The target is a HEPN domain-containing protein from Pseudomonas.

Target sequence: MVSVAISRFQQQMDNAEKLRQTQTSKNQNIEKQIYYQASLAATVAAWDSYIKAVTNEFISKTFSRSSDSFYLIIHNSLQIQFKEKTKRLNTPSFDNARNYILEFTGYDPIADWGFPKLNWSHFQVKNRLEEILKVRHSFAHGFPTPPLPWTTSTTGGGPRLKLDDMKFNELIITHLVKTTDSKLEIYLSNNFGLNF

Starting minibinder sequence: SESMEEMEKALNPKDPYSKMMLDALKQIKKGNKKKAAKILKQLIKEFKQLKKEEKSPVMKLRINHALKKLRKTLKSVQ

Here is the predicted structure of the unmutated complex.
Amino acid sequence: MVSVAISRFQQQMDNAEKLRQTQTSKNQNIEKQIYYQASLAATVAAWDSYIKAVTNEFISKTFSRSSDSFYLIIHNSLQIQFKEKTKRLNTPSFDNARNYILEFTGYDPIADWGFPKLNWSHFQVKNRLEEILKVRHSFAHGFPTPPLPWTTSTTGGGPRLKLDDMKFNELIITHLVKTTDSKLEIYLSNNFGLNF
Amino acid sequence: SESMEEMEKALNPKDPYSKMMLDALKQIKKGNKKKAAKILKQLIKEFKQLKKEEKSPVMKLRINHALKKLRKTLKSVQ
Repeated sequence: MVSVAISRFQQQMDNAEKLRQTQTSKNQNIEKQIYYQASLAATVAAWDSYIKAVTNEFISKTFSRSSDSFYLIIHNSLQIQFKEKTKRLNTPSFDNARNYILEFTGYDPIADWGFPKLNWSHFQVKNRLEEILKVRHSFAHGFPTPPLPWTTSTTGGGPRLKLDDMKFNELIITHLVKTTDSKLEIYLSNNFGLNF
Repeated sequence: SESMEEMEKALNPKDPYSKMMLDALKQIKKGNKKKAAKILKQLIKEFKQLKKEEKSPVMKLRINHALKKLRKTLKSVQ
């Protein structure tokens, strides 16, 4: 069984893929940057939405109205703090997402947030996620694409989004989400005897 | 405040700890600070014992959130 949060995430990522696959006419390169920017925004929104949704789903699953181990004061105190923290969580950085999950579930994802396919530690994953968020922030404020290792052009043009880098951004965020979902389900099973 | 009013609306008077919390909030509204503090100190004692007996790290974390709220409320009436 998978979380509702990861099912919604996959739907959002399918939409992001459709946006970056949009074919345009004669001025394809200029129009492609518009669609790539929209696709990146959808990918980042999917990341933000997943972190909030899976944490909420975990809290909801682990609250038992019939259990004497839970009292309304304990649950209500948690819900107030969760609501306030979620309000302030906006397009979470690597560290902010880690601390948010840890605070409200007790699961620390840091050991699982590497990318084994490329032998990346969590430090390299953090760096890439922060770069992705920097690019999203720039075009949300009307600024040009910042010069980063994966946005830099070798042909003398300005920094730009490229198809292979868009695919890699999607891959790394999807890996983080899938790993988190799987590990939270194991954590839920081990600590509560529950599944998503 | 809004946090206390939100807590009041969410609490079930049939639950023993909810009933104690509702009574503490009532005494605060009446200006009965000594009576409110007595109830809050007893709630803190009960939740500290509950935390001590709790095996689940997630549930200990949740009890800590409740204790933090209770201690803040107690400080406000002393």

Every structure and effect described here is computed by a predictive model rather than measured.

## Variant 1: R62W, H65F and L70I

All three substitutions lie in binder helix 4. R62 hydrogen-bonds to target T62 and rests against target L78, H65 meets target L78, Q81 and E103, and L70 has no lasting contact. The predicted consequence is preserved binding, so the starting design remains the incumbent, the best so far.

W62 loses the hydrogen bond but reaches target F58, H75 and F192. F65 loses a side-chain hydrogen bond to target Q81 and adds target F104. Extra nonpolar contact may offset the lost polar bonds.

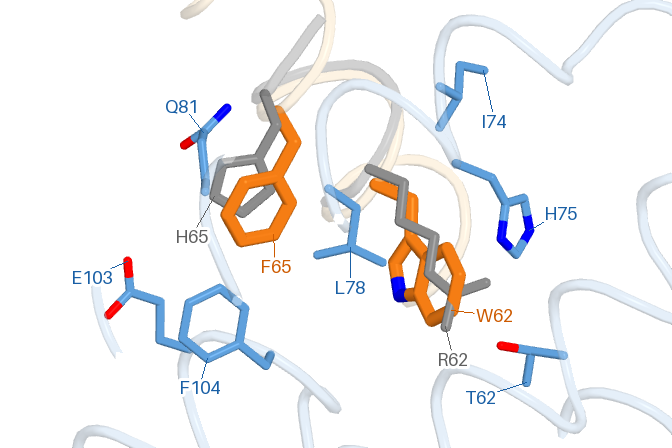
R62W and H65F, with old side chains in gray, new ones in orange, and target residues, including T62, L78 and Q81, in blue. In every panel, a dashed line is a polar contact in that particular model; the text follows the consensus of the predictions, so the two can differ.

## Variant 2: R62W

Here tryptophan alone replaces the arginine that bonds to target T62. The computed result is a loss relative to the incumbent.

The model cannot place this binder reliably, so its contacts are unknown. Arginine's hydrogen bond may matter, and the comparison with variant 1 suggests that H65F, L70I or both compensate for tryptophan there.

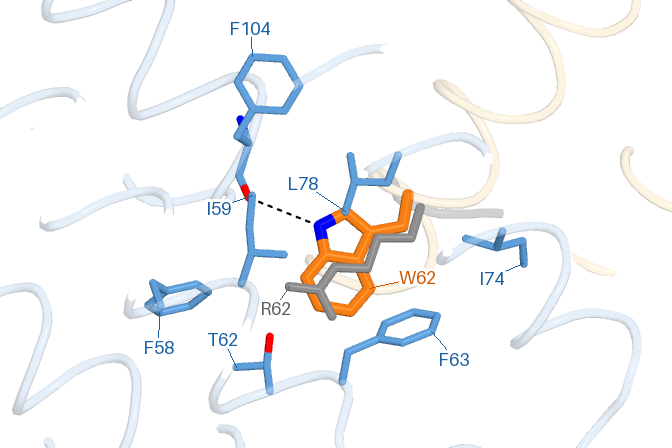
R62W among target residues including F58, T62 and L78.

## Variant 3: S3G, A10E and Y17H

In binder helix 1, S3 grazes target I80 and A10 lies against target N76, while Y17 in helix 2 brushes target I73. Set against the incumbent, this variant is predicted to bind better, and all three substitutions carry forward.

G3 and E10 keep much the same contacts, but H17 hydrogen-bonds to target S69 and sits against both it and target F70. Binder H65 also gains target F104. H17 is a plausible contributor, though no substitution is isolated.

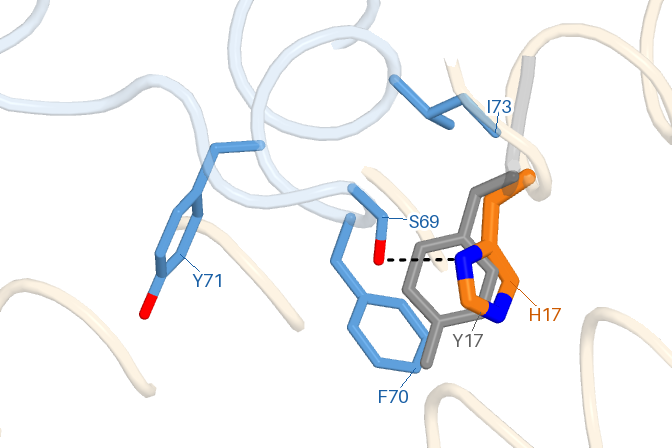
Y17H beside target S69, F70, Y71 and I73.

## Variant 4: E10H

The helix 1 glutamate resting on target N76 becomes histidine. In this binder, E10H reduces predicted binding, and the incumbent stays.

H10 only skims target N76. A rigid ring may fit this spot less easily than a flexible glutamate.

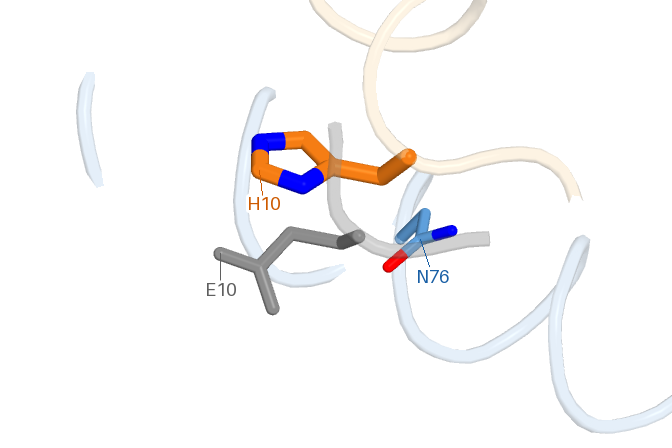
E10H next to target N76.

## Variant 5: V58I

V58 in binder helix 4 nestles against target Y187 and F192. With isoleucine there, we'd expect binding on par with the incumbent's, so valine is retained.

I58 keeps target F192 but loses target Y187. This aromatic patch seems to accept either branched, nonpolar side chain.

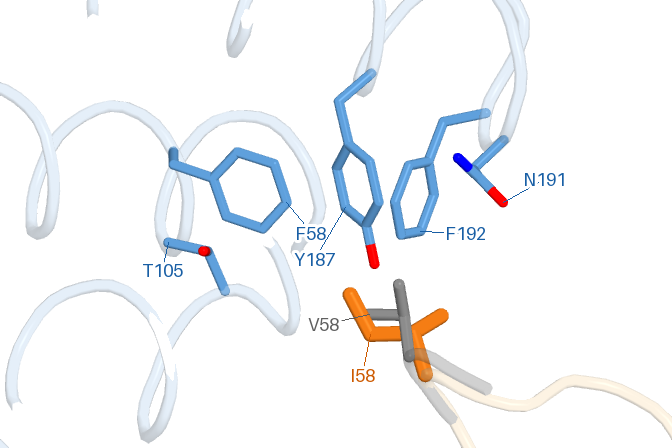
V58I near target Y187, N191 and F192.

## Variant 6: H17Y, E54V and L61R

Binder H17 engages target S69 and F70, loop residue E54 grazes target Y71, and L61 in helix 4 skims target residues L102 to G106. The modelled outcome of replacing all three is a large loss, and none is kept.

No dependable arrangement of the complex emerges. Tyrosine may forfeit the hydrogen bond to target S69, and a charge may suit binder position 61 poorly, but the three effects cannot be separated.

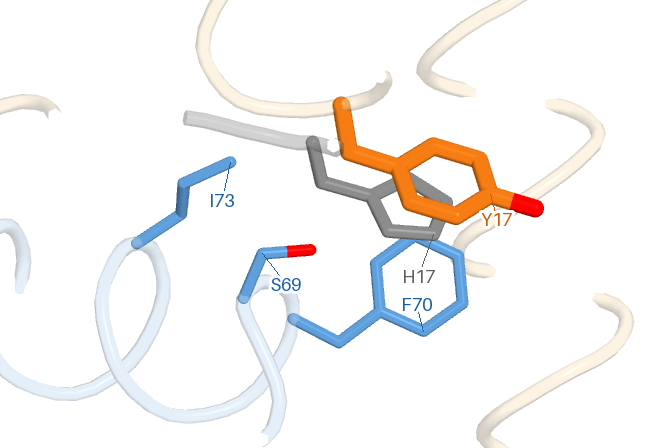
H17Y with target S69, F70 and I73.

## Variant 7: F47S

F47 in binder helix 3 presses against target F70, I73 and I74. The predicted consequence of F47S is greatly weakened binding, so phenylalanine stays.

The binder's placement becomes uncertain. A small, polar serine probably cannot cover this hydrophobic patch, and removing the ring may also loosen the binder's own core.

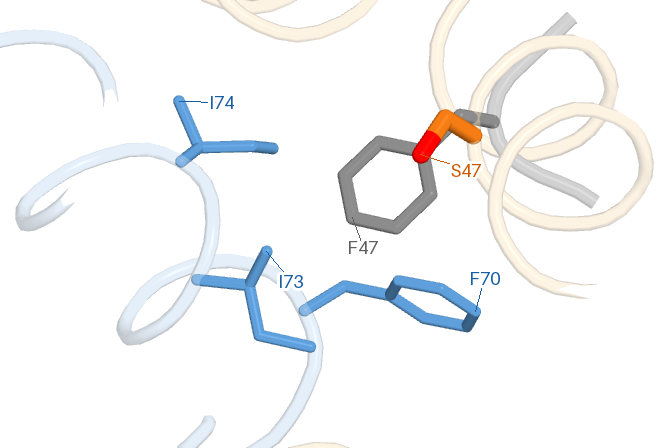
F47S facing target F70, I73 and I74.

## Variant 8: E10G

This substitution removes the helix 1 side chain that lies against target N76. The computed result is a gain in binding, and the variant becomes the incumbent.

G10 itself only brushes target L72, but binder M7 and K9 now form backbone hydrogen bonds to target N76, and binder E6 settles against target I80. Binder M7 loses its packing with target N76, and binder H17 loses target S69. Having no side chain here may let the end of helix 1 sit more favorably against the target.

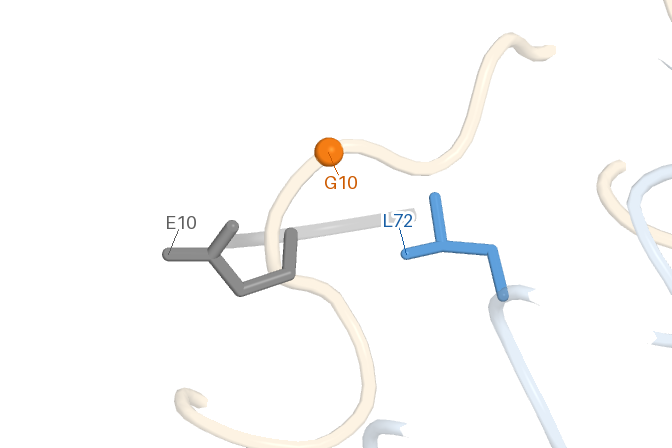
E10G near target L72, with the old binder laid onto the new pose.

## Variant 9: E2F, S18L and R62H

Binder E2 in helix 1 has no persistent contact, S18 in helix 2 makes a backbone hydrogen bond to target S69, and R62 bonds to both the side chain and backbone of target T62. Compared with the incumbent, this variant is predicted to bind far worse and is set aside.

The model gives no trustworthy pose. Histidine may be too short to replace arginine's bonds, which would agree with variant 2, but E2F and S18L could also contribute.

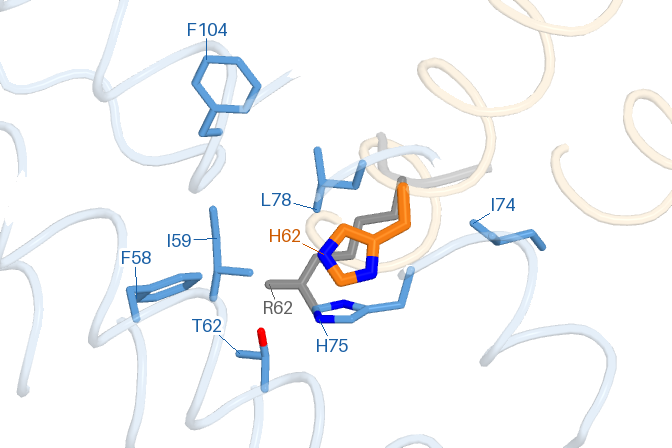
R62H among target residues including T62, H75 and L78.

## Variant 10: S18A

Now binder S18, with its backbone bond to target S69, changes alone. S18A leaves predicted binding essentially unaltered, and the incumbent stands.

A18 makes the same backbone bond, which suggests that the serine hydroxyl is dispensable.

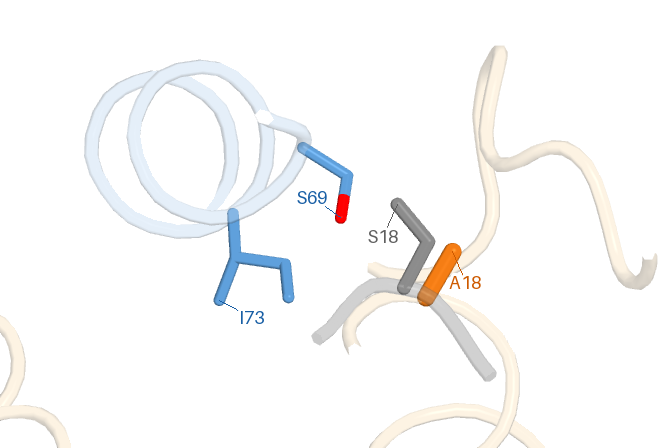
S18A beside target S69 and I73.

## Variant 11: M21V

M21 in binder helix 2 leans on target I73. For M21V, we'd expect weaker binding than the incumbent's, so methionine remains.

V21 still touches target I73, while the salt bridge from binder E6 to target K83 disappears. The local contacts do not explain the loss, though valine is shorter and less suited to helices, and may shift the binder.

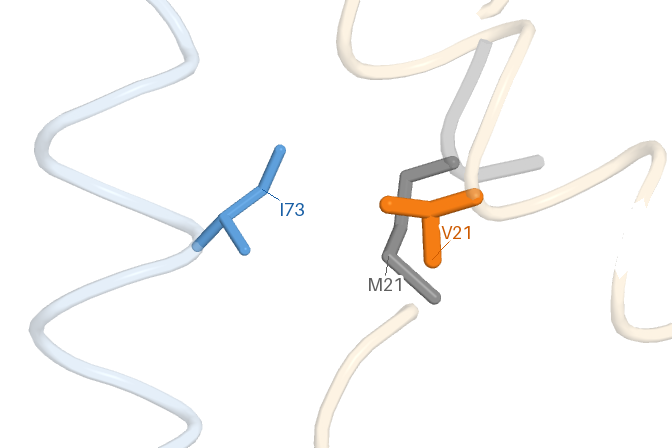
M21V against target I73.

## Variant 12: G10Y

Binder G10, in faint contact with target L72, becomes tyrosine. The modelled outcome for target engagement is a large loss, and glycine is kept.

Y10 only grazes target N76. Binder M7 gains target I73, but the backbone bonds from binder M7 and K9 to target N76 vanish, as does the contact of binder L11 with target L72. As with histidine, a bulky ring seems to hinder a close fit.

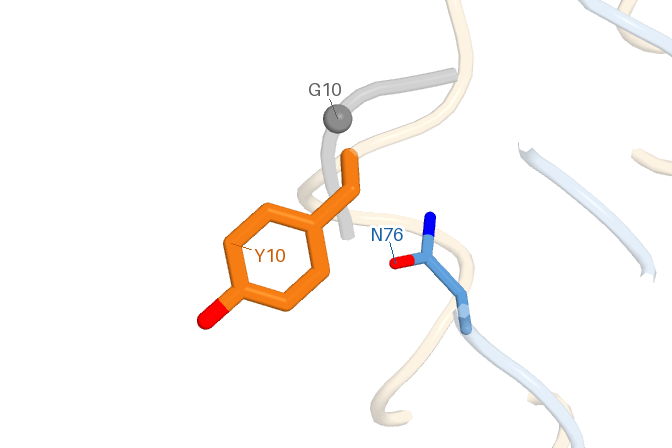
G10Y near target N76, with the old binder laid onto the new pose.

## Variant 13: K69F

K69 in binder helix 4 lightly touches target S77 and Q81. The predicted consequence of K69F is strengthened binding, making this variant the incumbent.

F69 lies against target I80, probably burying nonpolar surface that lysine leaves exposed. Elsewhere, binder M7 gains packing with target I73 and N76, and binder H17 regains its bond to target S69. The gain comes despite lost hydrogen bonds from binder K9 and D15 and a lost contact from binder M59.

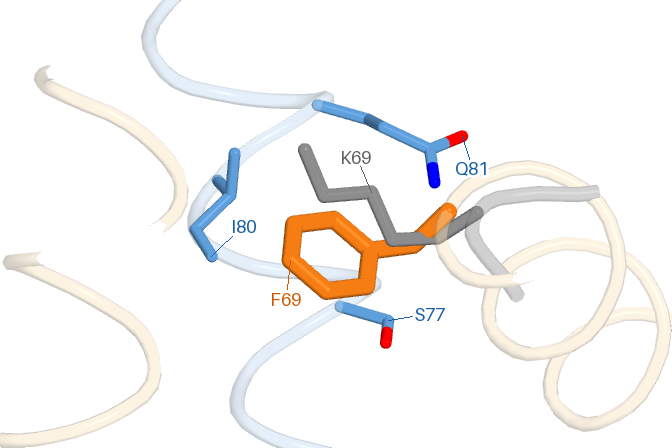
K69F beside target S77, I80 and Q81.

## Variant 14: L61A

In the incumbent, L61 of helix 4 rests on target E103. When it is trimmed to alanine, the computed result is a large loss of binding, so leucine stays.

A61 has no stable target contact, and binder L11 loses target I73, although binder K9 and H65 pick up contacts. Leucine's nonpolar bulk may help seat helix 4, but the contacts alone hardly explain so large an effect.

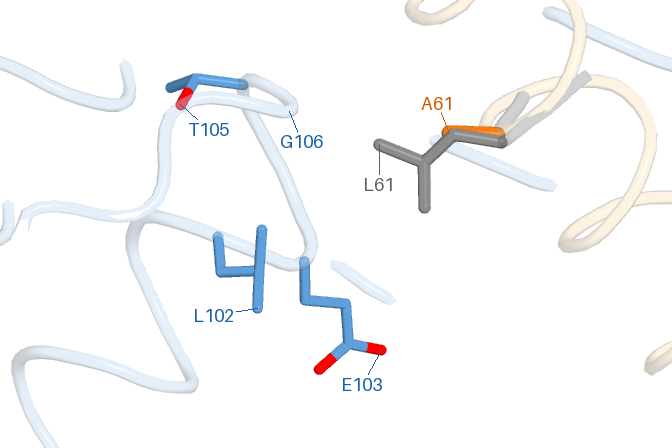
L61A near target L102, E103, T105 and G106.

## Variant 15: E46M

E46 in binder helix 3 lies against target F70. Weighed against the incumbent, E46M is predicted to bind about equally well and is not adopted.

M46 also meets target F70, so a long side chain seems to serve with or without charge. Binder F69 adds target S77 and binder K72 forms a salt bridge with target E84, while binder M7 loses its backbone bond to target N76.

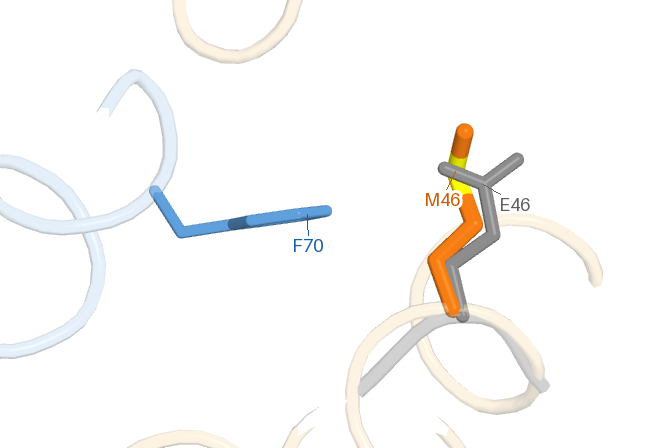
E46M against target F70.

## What the predictions favor

The best design is variant 13, which carries S3G, A10G, Y17H and K69F relative to the start. It is predicted to bind far better than the start, with a confidently modelled interface.

Final sequence: SEGMEEMEKGLNPKDPHSKMMLDALKQIKKGNKKKAAKILKQLIKEFKQLKKEEKSPVMKLRINHALKFLRKTLKSVQ

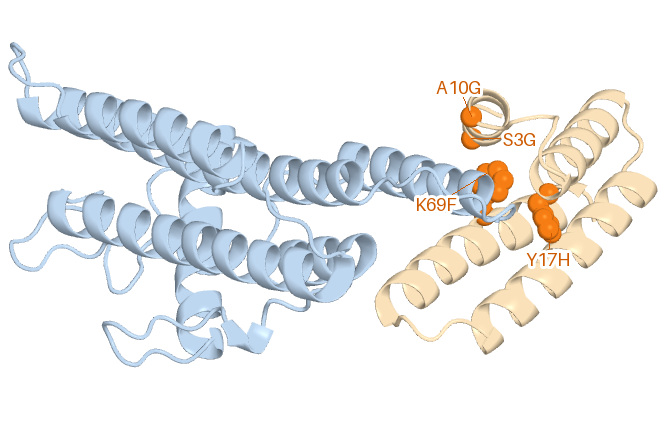
The whole final complex, with the target in pale blue, the binder in pale orange, and side chains that differ from the start as orange spheres.

The predictions favor nonpolar cover over target F70, I73, I74 and I80. The binder supplies it with aromatic rings at 47 and 69 and methionine at 21, supported by the untested M7, L11, L50 and A66. Binder helix 4 also fares best with leucine at 61 and a long hydrogen-bond donor, arginine, at 62 facing target T62. Glycine is preferred at binder position 10. Binder H17 and H65 hydrogen-bond to target S69 and Q81 respectively, though neither is tested alone.

The binder tolerates alanine at 18, methionine at 46 and isoleucine at 58 without predicted benefit. The predictions argue against bulky rings at 10, tryptophan alone at 62, and shrinking the side chains at 21, 47 or 61.